# Review of an antibody Fv against a bacterial XRE-family regulator

The starting design was an antibody Fv modelled against a largely helical, lysine- and arginine-rich face of a bacterial XRE-family transcriptional regulator.

Target sequence: MSTKNQALIQFGGRVKLARKNKGLSQEELASKASLHRTYIGMIERAEKNITLINMMKIAKALDVKLIELLEFVDNGK

Starting design: VH: QVQLVQSGAEVKKPGASVKVSCKASGYSSTTDSMNWVRQAPGQGLEWMGEIDFEDDFAYYDEKFQGRVTMTRDTSISTAYMELSRLRSDDTAVYYCARITYGPGSSSVYWGQGTTVTVSS VL: DIQMTQSPSFLSASVGDRVTITCRASQSVHIYLAWYQQKPEKAPKRLIYKASNLDSGVPSRFSGSGSGTEFTLTISSLQPEDFATYYCQQVLSVIKTFGQGTKLEIK

Computed backbone of the complex, before any changes:
Amino acid sequence: MSTKNQALIQFGGRVKLARKNKGLSQEELASKASLHRTYIGMIERAEKNITLINMMKIAKALDVKLIELLEFVDNGK
Amino acid sequence: QVQLVQSGAEVKKPGASVKVSCKASGYSSTTDSMNWVRQAPGQGLEWMGEIDFEDDFAYYDEKFQGRVTMTRDTSISTAYMELSRLRSDDTAVYYCARITYGPGSSSVYWGQGTTVTVSS
Amino acid sequence: DIQMTQSPSFLSASVGDRVTITCRASQSVHIYLAWYQQKPEKAPKRLIYKASNLDSGVPSRFSGSGSGTEFTLTISSLQPEDFATYYCQQVLSVIKTFGQGTKLEIK
């Protein structure tokens, strides 16, 4: 398992947790972030390498700071 | 409130597999997750993995990667943990722990535990 | 995996004592730390989430503090029902980990 894949797994997990804590479906988060529902699902499952711009869209839609979603993404380094 | 009832005690020989079930009653949510935690006799708690009920995606601790599978059957509100290629140091009590999410917080509900004994 | 180390592993105390248990993470977990209590032959019970928030129904004599790599659980006035084993757990990573436990025994 590559280092890049592990970072995507951690980020996707943080997005999923934040979304669930807001009571949002994937479709609702996608709408708020101006992204496609399928893309949100792929990000949460670490199936896509997300861009910085899209990370910012998701953080804004979740009303959280991007740094909170990036915690432990680099395995604490 | 959510109540979790696990399957009964099991005795297995080395090399076999065990499948522990965890049936939920009460409220059920598609955003819940099920964690599996084990505890060997006289030892501490060991997190094994979790399955997310929204998409059935599972995360496993590397210690169990390749030997554990976590699944669920929505139609009977039951989650399963299957551990293969058992060895004597897999002897433990296996717990399911369901996490439910609400605004800004979560709740944790535990099953009663399932004793699995692996001996020759 | 993020390693969680508790100290002490073993603690003897009397009813009425103030006790403190510490938990150290091998790398920062910010505030994503839970504390569990477990009595013999029972499932664990979460006491504290996000380092300092008491779970519903947990007596106010329990408190948690810390962030980053150092955390404490404090029981301000020990009661007979508090003799148990205590575990910290980091929940920042998708791969959760428990500390090795602190057994609190009656003196």
């Amino acid at each position: 398992m590559s280092t890049k894949n592990q970072a995507l797994i951690q980020f996707g997990g943080r997005v999923k947790l934040a979304r669930k804590n807001k009571g949002l479906s994937q479709e609702e988060l996608a709408s708020k972030a101006s992204l496609h529902r399928t893309y949100i699902g792929m990000i949460e499952r670490a199936e896509k390498n997300i861009t910085l711009i899209n990370m910012m869209k998701i953080a804004k839609a979740l009303d959280v700071k991007l740094i909170e979603l990036l915690e432990f993404v680099d395995n604490g380094k | 409130q959510v109540q979790l009832v696990q399957s009964g005690a099991e005795v297995k020989k080395p090399g076999a597999s065990v499948k522990v079930s965890c049936k939920a009653s009460g409220y059920s949510s598609t955003t819940d997750s099920m964690n599996w935690v084990r505890q060997a006799p006289g030892q501490g708690l060991e997190w094994m993995g979790e399955i997310d009920f929204e998409d059935d995606f599972a995360y496993y601790d590397e210690k169990f990667q390749g030997r554990v599978t976590m699944t669920r059957d929505t139609s009977i509100s039951t989650a399963y943990m299957e551990l293969s290629r058992l060895r004597s140091d897999d002897t433990a009590v296996y717990y399911c722990a369901r996490i439910t999410y609400g605004p800004g917080s979560s709740s944790v509900y535990w099953g009663q535990g399932t004793t699995v004994t692996v001996s020759s | 995996d993020i390693q969680m180390t508790q100290s002490p592993s073993f603690l003897s105390a009397s009813v009425g004592d103030r006790v403190t248990i510490t938990c150290r993470a091998s790398q920062s977990v910010h505030i994503y730390l839970a504390w569990y209590q477990q009595k013999p032959e029972k499932a664990p019970k979460r006491l504290i989430y996000k380092a300092s928030n008491l779970d519903s129904g947990v007596p106010s004599r329990f408190s948690g503090s810390g962030s980053g790599t150092e955390f404490t659980l404090t029981i301000s006035s020990l009661q007979p029902e508090d003799f148990a084993t205590y575990y910290c757990q980091q929940v920042l990573s998708v791969i959760k980990t428990f500390g090795q436990g602190t057994k609190l025994e009656i003196k």

Heavy- and light-chain residues carry the prefixes H: and L:, and target residues carry none. Numbering is sequential along each chain rather than by an antibody scheme. All structures and effects came from computation, not from experiment.

At the start, CDR-H2 met the target's positive charges: H:Asp52 formed salt bridges with Lys16 and Lys20, H:Glu54 paired with Arg19, and H:Phe57 lay against Arg45. Lys20 also touched H:Tyr101 and hydrogen-bonded to the backbone of H:Thr31, while H:Gly104 and Asn21 were bonded backbone to backbone. L:Tyr32 rested on Arg14 and hydrogen-bonded to it, and L:Leu92 leaned on Phe72.

## Round 1

H:Pro103Asn replaced a CDR-H3 proline that only grazed Asn21. The modelled interaction was essentially unchanged, and the starting design remained the current lead. The asparagine found no lasting partner, suggesting that neither side chain contributed much.

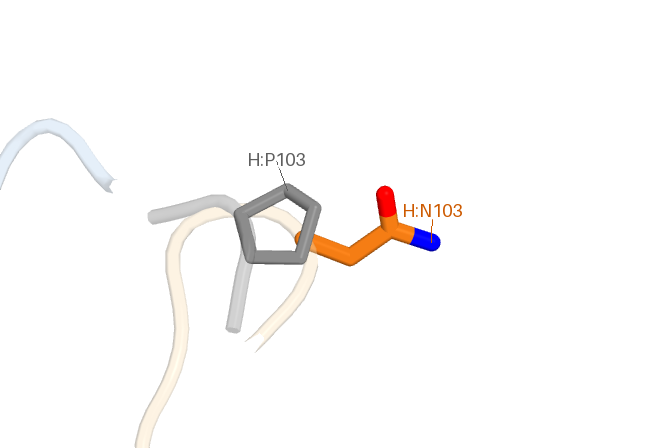
H:Pro103Asn, with the old binder overlaid on the new pose, the old side chain gray and the new one orange; target residues, blue in other close-ups, are too distant to appear. Each close-up shows one of several predicted models, with close polar atoms joined by dashes; only those that persist from model to model count as bonds in the text.

## Round 2

In CDR-L3, L:Leu92Glu put an acid in place of the leucine lying against Phe72. This weakened the modelled interaction and was dropped. The variant could not be placed reliably on the target, but a charged group probably suited this nonpolar contact poorly.

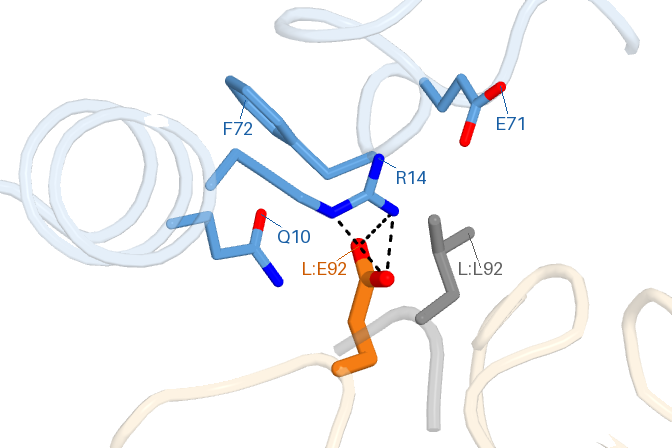
L:Leu92Glu with target residues Gln10, Arg14, Glu71 and Phe72.

## Round 3

H:Pro103Val exchanged the proline at the edge of Asn21 for a branched hydrophobic residue. The modelled interaction held level, so proline stayed. Valine brushed Asn21, Lys22 and Gly23. Elsewhere, L:Val94 gained contact with Gly13 and L:Tyr32 lost its hydrogen bond to Arg14, changes that may have offset each other.

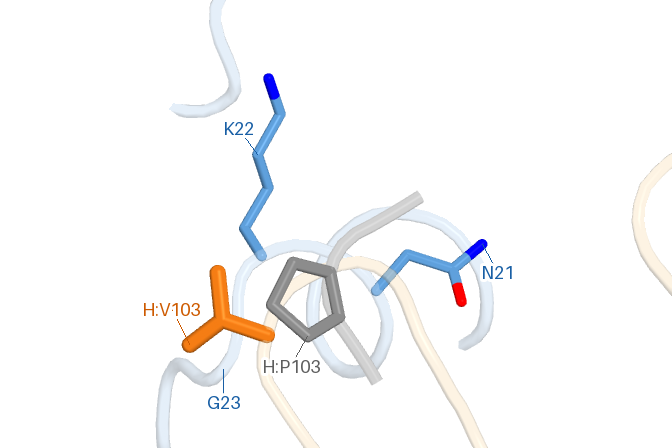
H:Pro103Val beside target residues Asn21, Lys22 and Gly23.

## Round 4

H:Asp55Pro and H:Ser105Lys came together, replacing residues in faint contact with Arg45 and Asn21, respectively. The modelled interaction got weaker, and neither was kept. No dependable pose emerged. Proline may have distorted CDR-H2, or the more positive binder may have suited this basic surface less well, but the substitutions were not tested separately.

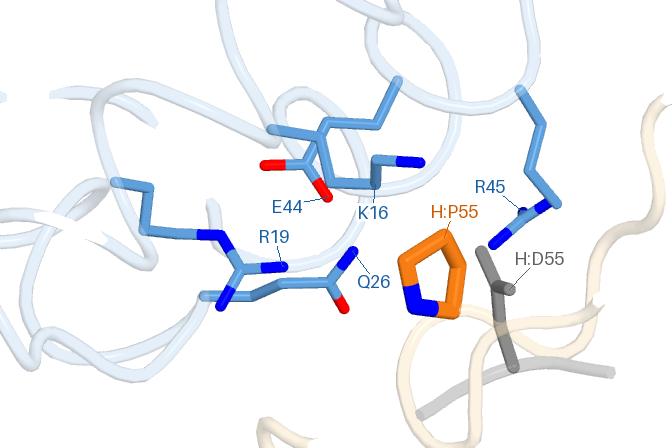
H:Asp55Pro with target residues Lys16, Arg19, Gln26, Glu44 and Arg45.

## Round 5

H:Asp52Glu lengthened the acid that lay against Lys16 and paired with both Lys16 and Lys20. There was little change in the modelled interaction, and the current lead stood. Glutamate kept the salt bridges but not the packing on Lys16. H:Tyr59 gained contact with Arg45, perhaps balancing the loss of the L:Tyr32 hydrogen bond to Arg14 and the L:Leu92 contact with Phe72.

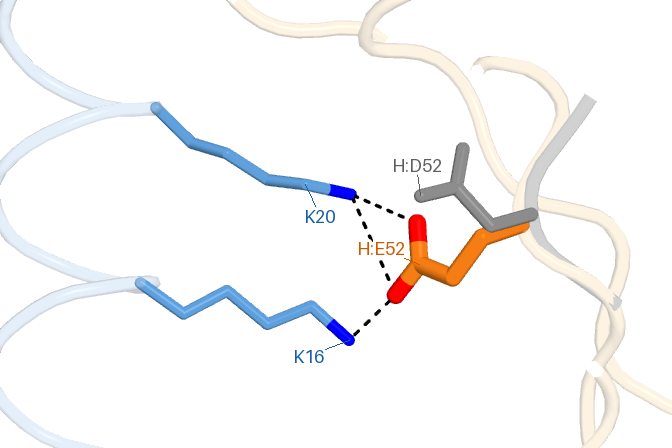
H:Asp52Glu near target residues Lys16 and Lys20, with the old binder overlaid on the new pose.

## Round 6

H:Phe57Tyr added a hydroxyl to the CDR-H2 ring resting on Arg45. The modelled interaction grew stronger, and this variant became the current lead. Tyrosine preserved the Arg45 contact and hydrogen-bonded to Lys4, which a phenylalanine side chain cannot do. That bond plausibly explained the gain, which came even though L:Tyr32 let go of Arg14 and L:Leu92 left Phe72.

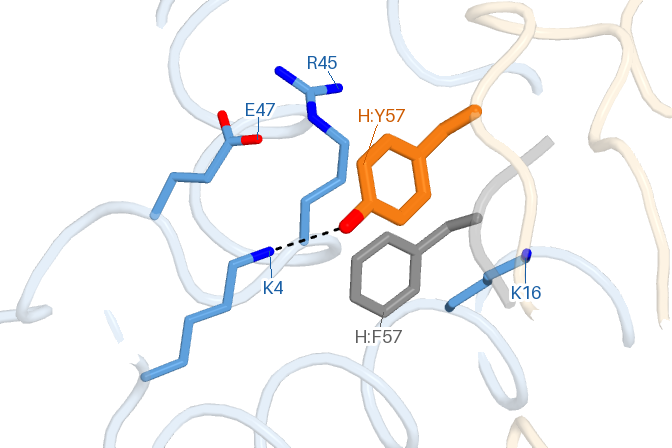
H:Phe57Tyr among target residues Lys4, Lys16, Arg45 and Glu47.

## Round 7

H:Asp52Glu was tried again, now alongside H:Tyr57. In this background the aspartate still engaged Lys16 and Lys20, but also sat near the like charge of Glu44. The modelled interaction strengthened, and the substitution was carried forward.

Glutamate kept the salt bridges and the packing on Lys16 without the close approach to Glu44. Relief of that repulsion, which was not seen in the starting design, could explain the difference from round 5. It apparently outweighed the loss of a hydrogen bond from H:Asp55 to Gln26 and a new approach of L:Lys96 to the similarly charged Lys16.

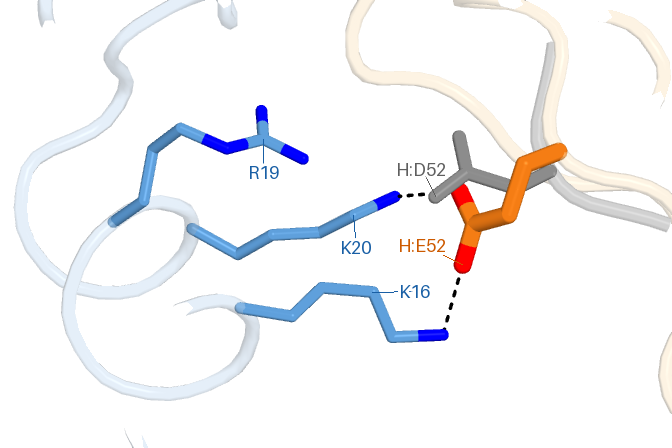
H:Asp52Glu with target residues Lys16, Arg19 and Lys20.

## Round 8

This round combined H:Thr30Pro, at a CDR-H1 residue skimming Ser25, with L:Leu92Tyr, at a leucine that now lay against Arg14. The pair gave a stronger modelled interaction, and both entered the current lead.

L:Tyr92 spread across Arg14 and Leu17 and hydrogen-bonded to Arg14 through its backbone. H:Pro30 still only skimmed Ser25, but its neighbour H:Thr31 gained contact with Leu24. The broader aromatic surface may have helped, as may a stiffer CDR-H1, so neither substitution could be credited alone.

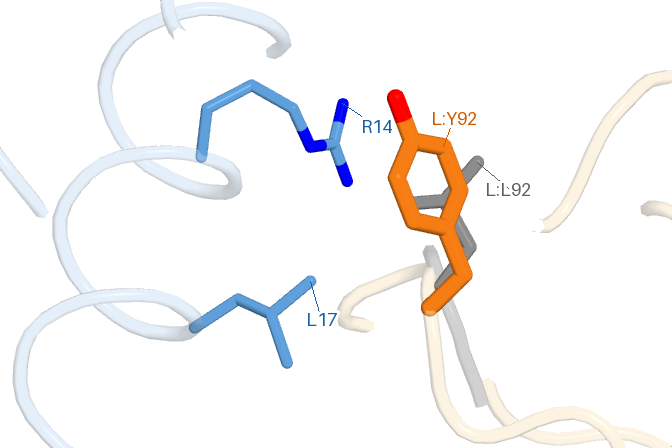
L:Leu92Tyr beside target residues Arg14 and Leu17.

## Round 9

H:Thr31Ala trimmed a residue that touched Leu24 and Ser25 and bonded to Lys20 through its backbone. The modelled interaction stayed about the same, and threonine was retained. Alanine lost the packing but kept the hydrogen bond, suggesting that the main chain mattered more here.

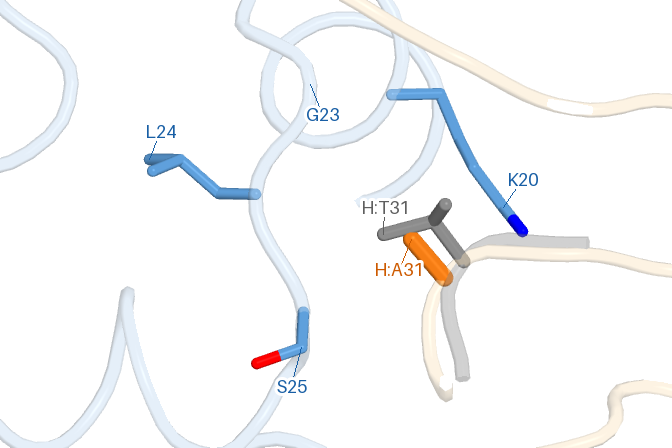
H:Thr31Ala with target residues Lys20, Gly23, Leu24 and Ser25.

## Round 10

H:Gly102Ser added a small side chain where CDR-H3 passed lightly over Lys20 through Gly23. It made no appreciable difference to the modelled interaction and was not adopted. Serine remained in marginal contact with Lys20, Asn21 and Gly23, and new packing between H:Pro103 and Lys22 seemed to add little.

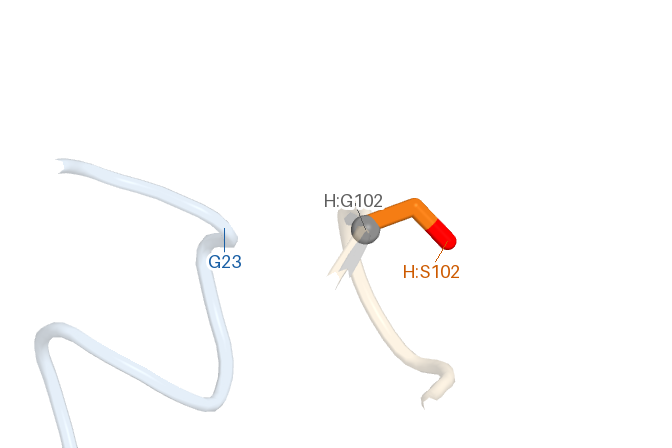
H:Gly102Ser next to target residue Gly23.

## Round 11

H:Pro103Ser replaced the proline, which by now brushed Asn21, Lys22 and Gly23. The modelled interaction was neither clearly stronger nor weaker, leaving the current lead in place. Serine made the same glancing contacts, consistent with a position too peripheral for side-chain chemistry to matter much.

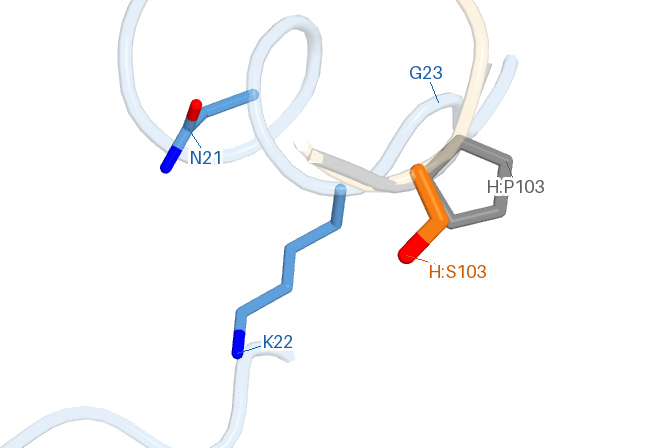
H:Pro103Ser beside target residues Asn21, Lys22 and Gly23.

## Round 12

H:Pro30Asp was paired with H:Gly104Tyr. The proline had lightly touched Ser25, and the glycine had shared a backbone hydrogen bond with Asn21. The modelled interaction weakened, and both were discarded. Neither new residue held a steady contact. A bulky ring may have disrupted a loop shape that glycine allowed, although losing the proline could also have contributed.

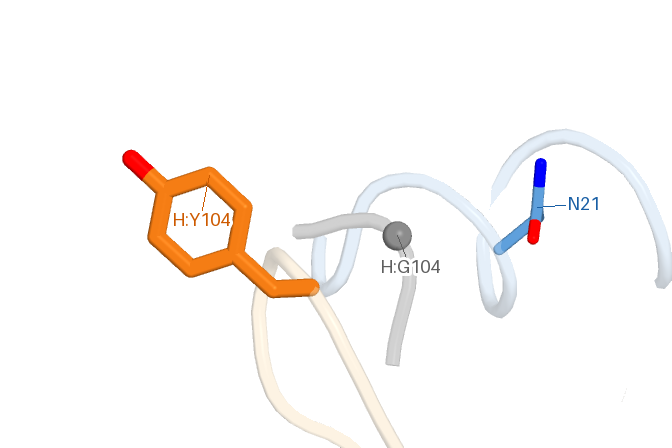
H:Gly104Tyr with target residue Asn21.

## Round 13

In CDR-L2, L:Lys50Val removed a lysine that hydrogen-bonded to Asn21. The result was a weaker modelled interaction, so lysine stayed. Valine made no persistent contact, probably because its short, nonpolar side chain could neither reach Asn21 nor donate a hydrogen bond.

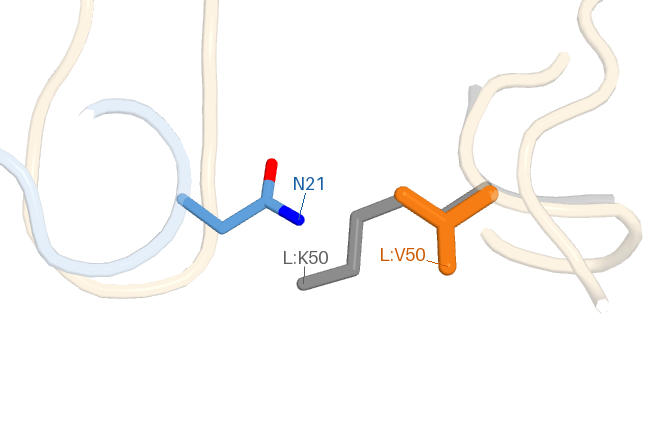
L:Lys50Val with target residue Asn21.

## Round 14

H:Tyr101His changed the CDR-H3 ring lying against Lys20. The modelled interaction remained comparable, and the current lead kept its tyrosine. Histidine also rested on Lys20, while H:Pro30 settled against Ser25. Either ring seemed able to provide a flat surface for the lysine side chain.

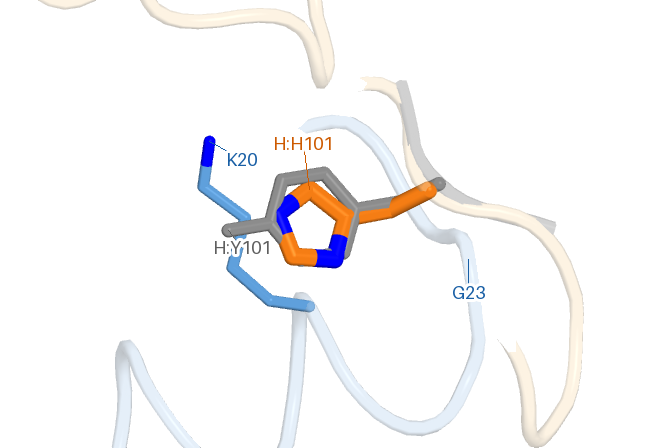
H:Tyr101His near target residues Lys20 and Gly23.

## Round 15

H:Glu54Trp introduced a large aromatic residue into CDR-H2. In the current lead, the glutamate nestled against Ser25 and Gln26 and hydrogen-bonded to the backbone of Gln26 and Glu27, despite the nearby negative charge of Glu27. The modelled interaction became far weaker, and the substitution was rejected.

The binder shifted on the target, leaving tryptophan without a stable contact. Glutamate had probably capped the exposed backbone NH groups at the start of a target helix, a role that an indole ring cannot fill.

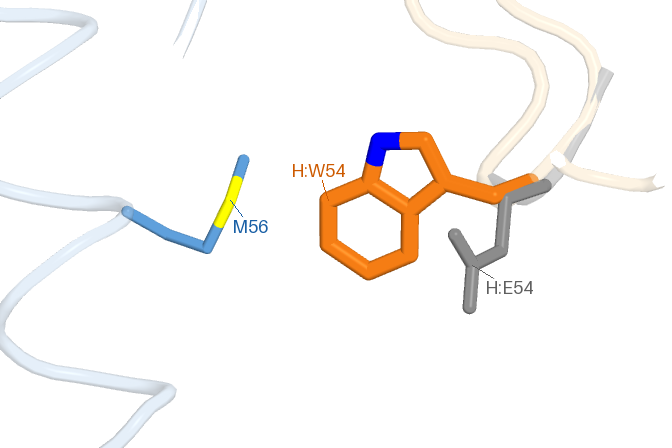
H:Glu54Trp with target residue Met56, the old binder overlaid on the new pose.

## Round 16

H:Glu52Leu removed the charge from the residue that lay along Lys16 and formed salt bridges with Lys16 and Lys20. The modelled interaction weakened sharply, so glutamate was retained. The variant had no reliable pose. Since both aspartate and glutamate had paired with these lysines, the lost negative charge was the likely cause.

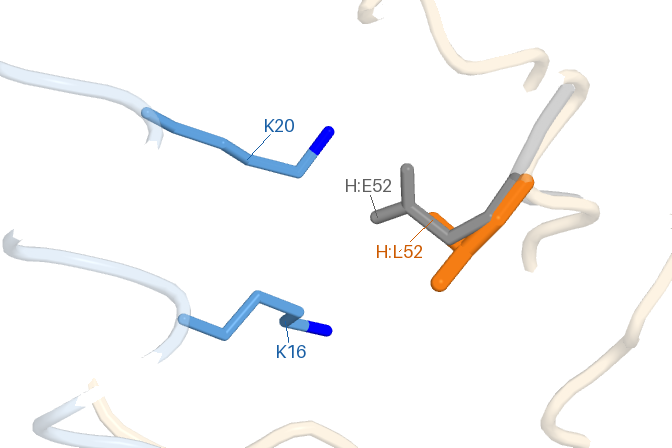
H:Glu52Leu beside target residues Lys16 and Lys20.

## Round 17

H:Glu54Leu placed a nonpolar residue of similar size where glutamate bonded to the backbone of Gln26 and Glu27. A much weaker modelled interaction followed, and the current lead was unchanged. No trustworthy placement was found. Together with round 15, this pointed to the lost hydrogen-bond acceptor, more than to excess bulk, as the probable problem.

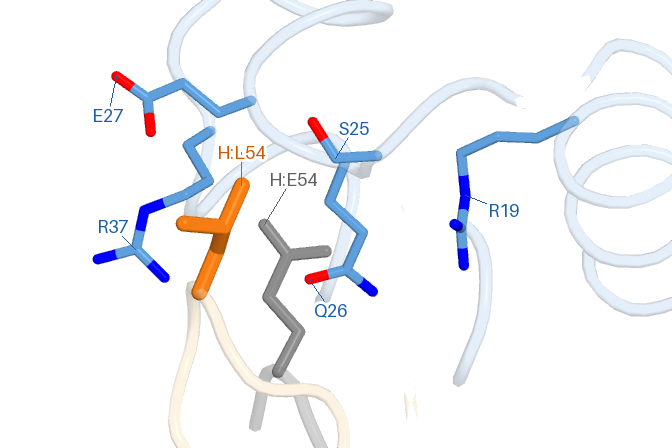
H:Glu54Leu among target residues Arg19, Ser25, Gln26, Glu27 and Arg37.

## Round 18

L:Tyr92Glu put an acid in place of the tyrosine that covered Arg14 and Leu17 and bonded to Arg14 through its backbone. The modelled interaction got weaker, and tyrosine stayed. Glutamate only grazed those residues and formed no salt bridge with the arginine. As in round 2, the position appeared to favor packing surface over negative charge.

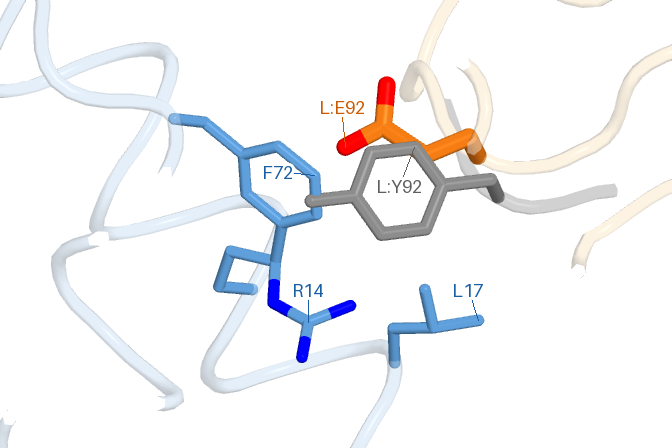
L:Tyr92Glu with target residues Arg14, Leu17 and Phe72.

## The final design and what the target wanted

The best design overall was the lead from round 8, carrying H:Thr30Pro, H:Asp52Glu, H:Phe57Tyr and L:Leu92Tyr. Its modelled interaction was far stronger than that of the starting design, and its interface was predicted with confidence.

Final design: VH: QVQLVQSGAEVKKPGASVKVSCKASGYSSPTDSMNWVRQAPGQGLEWMGEIEFEDDYAYYDEKFQGRVTMTRDTSISTAYMELSRLRSDDTAVYYCARITYGPGSSSVYWGQGTTVTVSS VL: DIQMTQSPSFLSASVGDRVTITCRASQSVHIYLAWYQQKPEKAPKRLIYKASNLDSGVPSRFSGSGSGTEFTLTISSLQPEDFATYYCQQVYSVIKTFGQGTKLEIK

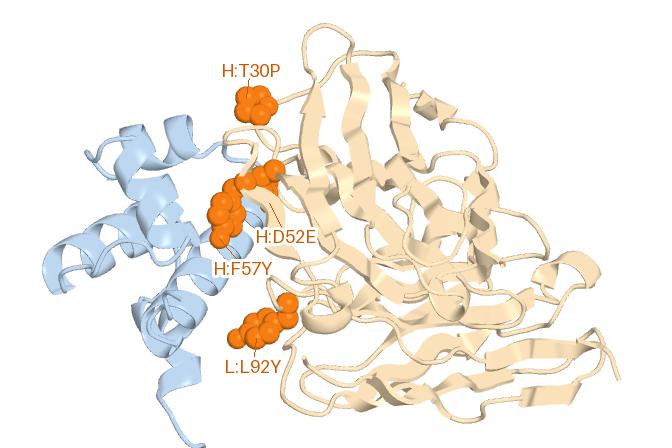
The whole final complex, with the target pale blue, the binder pale orange and the side chains that differ from the start shown as orange spheres.

Above all, the predictions favored an acidic CDR-H2. H:Glu52 paired with Lys16 and Lys20, and H:Glu54 accepted hydrogen bonds from the backbone of Gln26 and Glu27. Around them, H:Glu50 formed a salt bridge with Lys16, and H:Asp55 engaged Gln26 and Arg45.

They also favored aromatic rings against the arginines: H:Tyr57 on Arg45, with a hydroxyl for Lys4, and L:Tyr92 across Arg14 and Leu17, although the latter's gain was seen only together with H:Pro30. Asn21 was served by the long hydrogen-bond donor L:Lys50 and the backbone of H:Gly104. H:Thr31, H:Tyr101, H:Gly102 and H:Pro103 tolerated the substitutions tried but gained nothing from them.

The predictions argued most strongly against hydrophobic replacements for H:Glu52 or H:Glu54. They also disfavored glutamate in place of L:Tyr92, valine in place of L:Lys50, and the paired loop changes H:Asp55Pro with H:Ser105Lys and H:Pro30Asp with H:Gly104Tyr.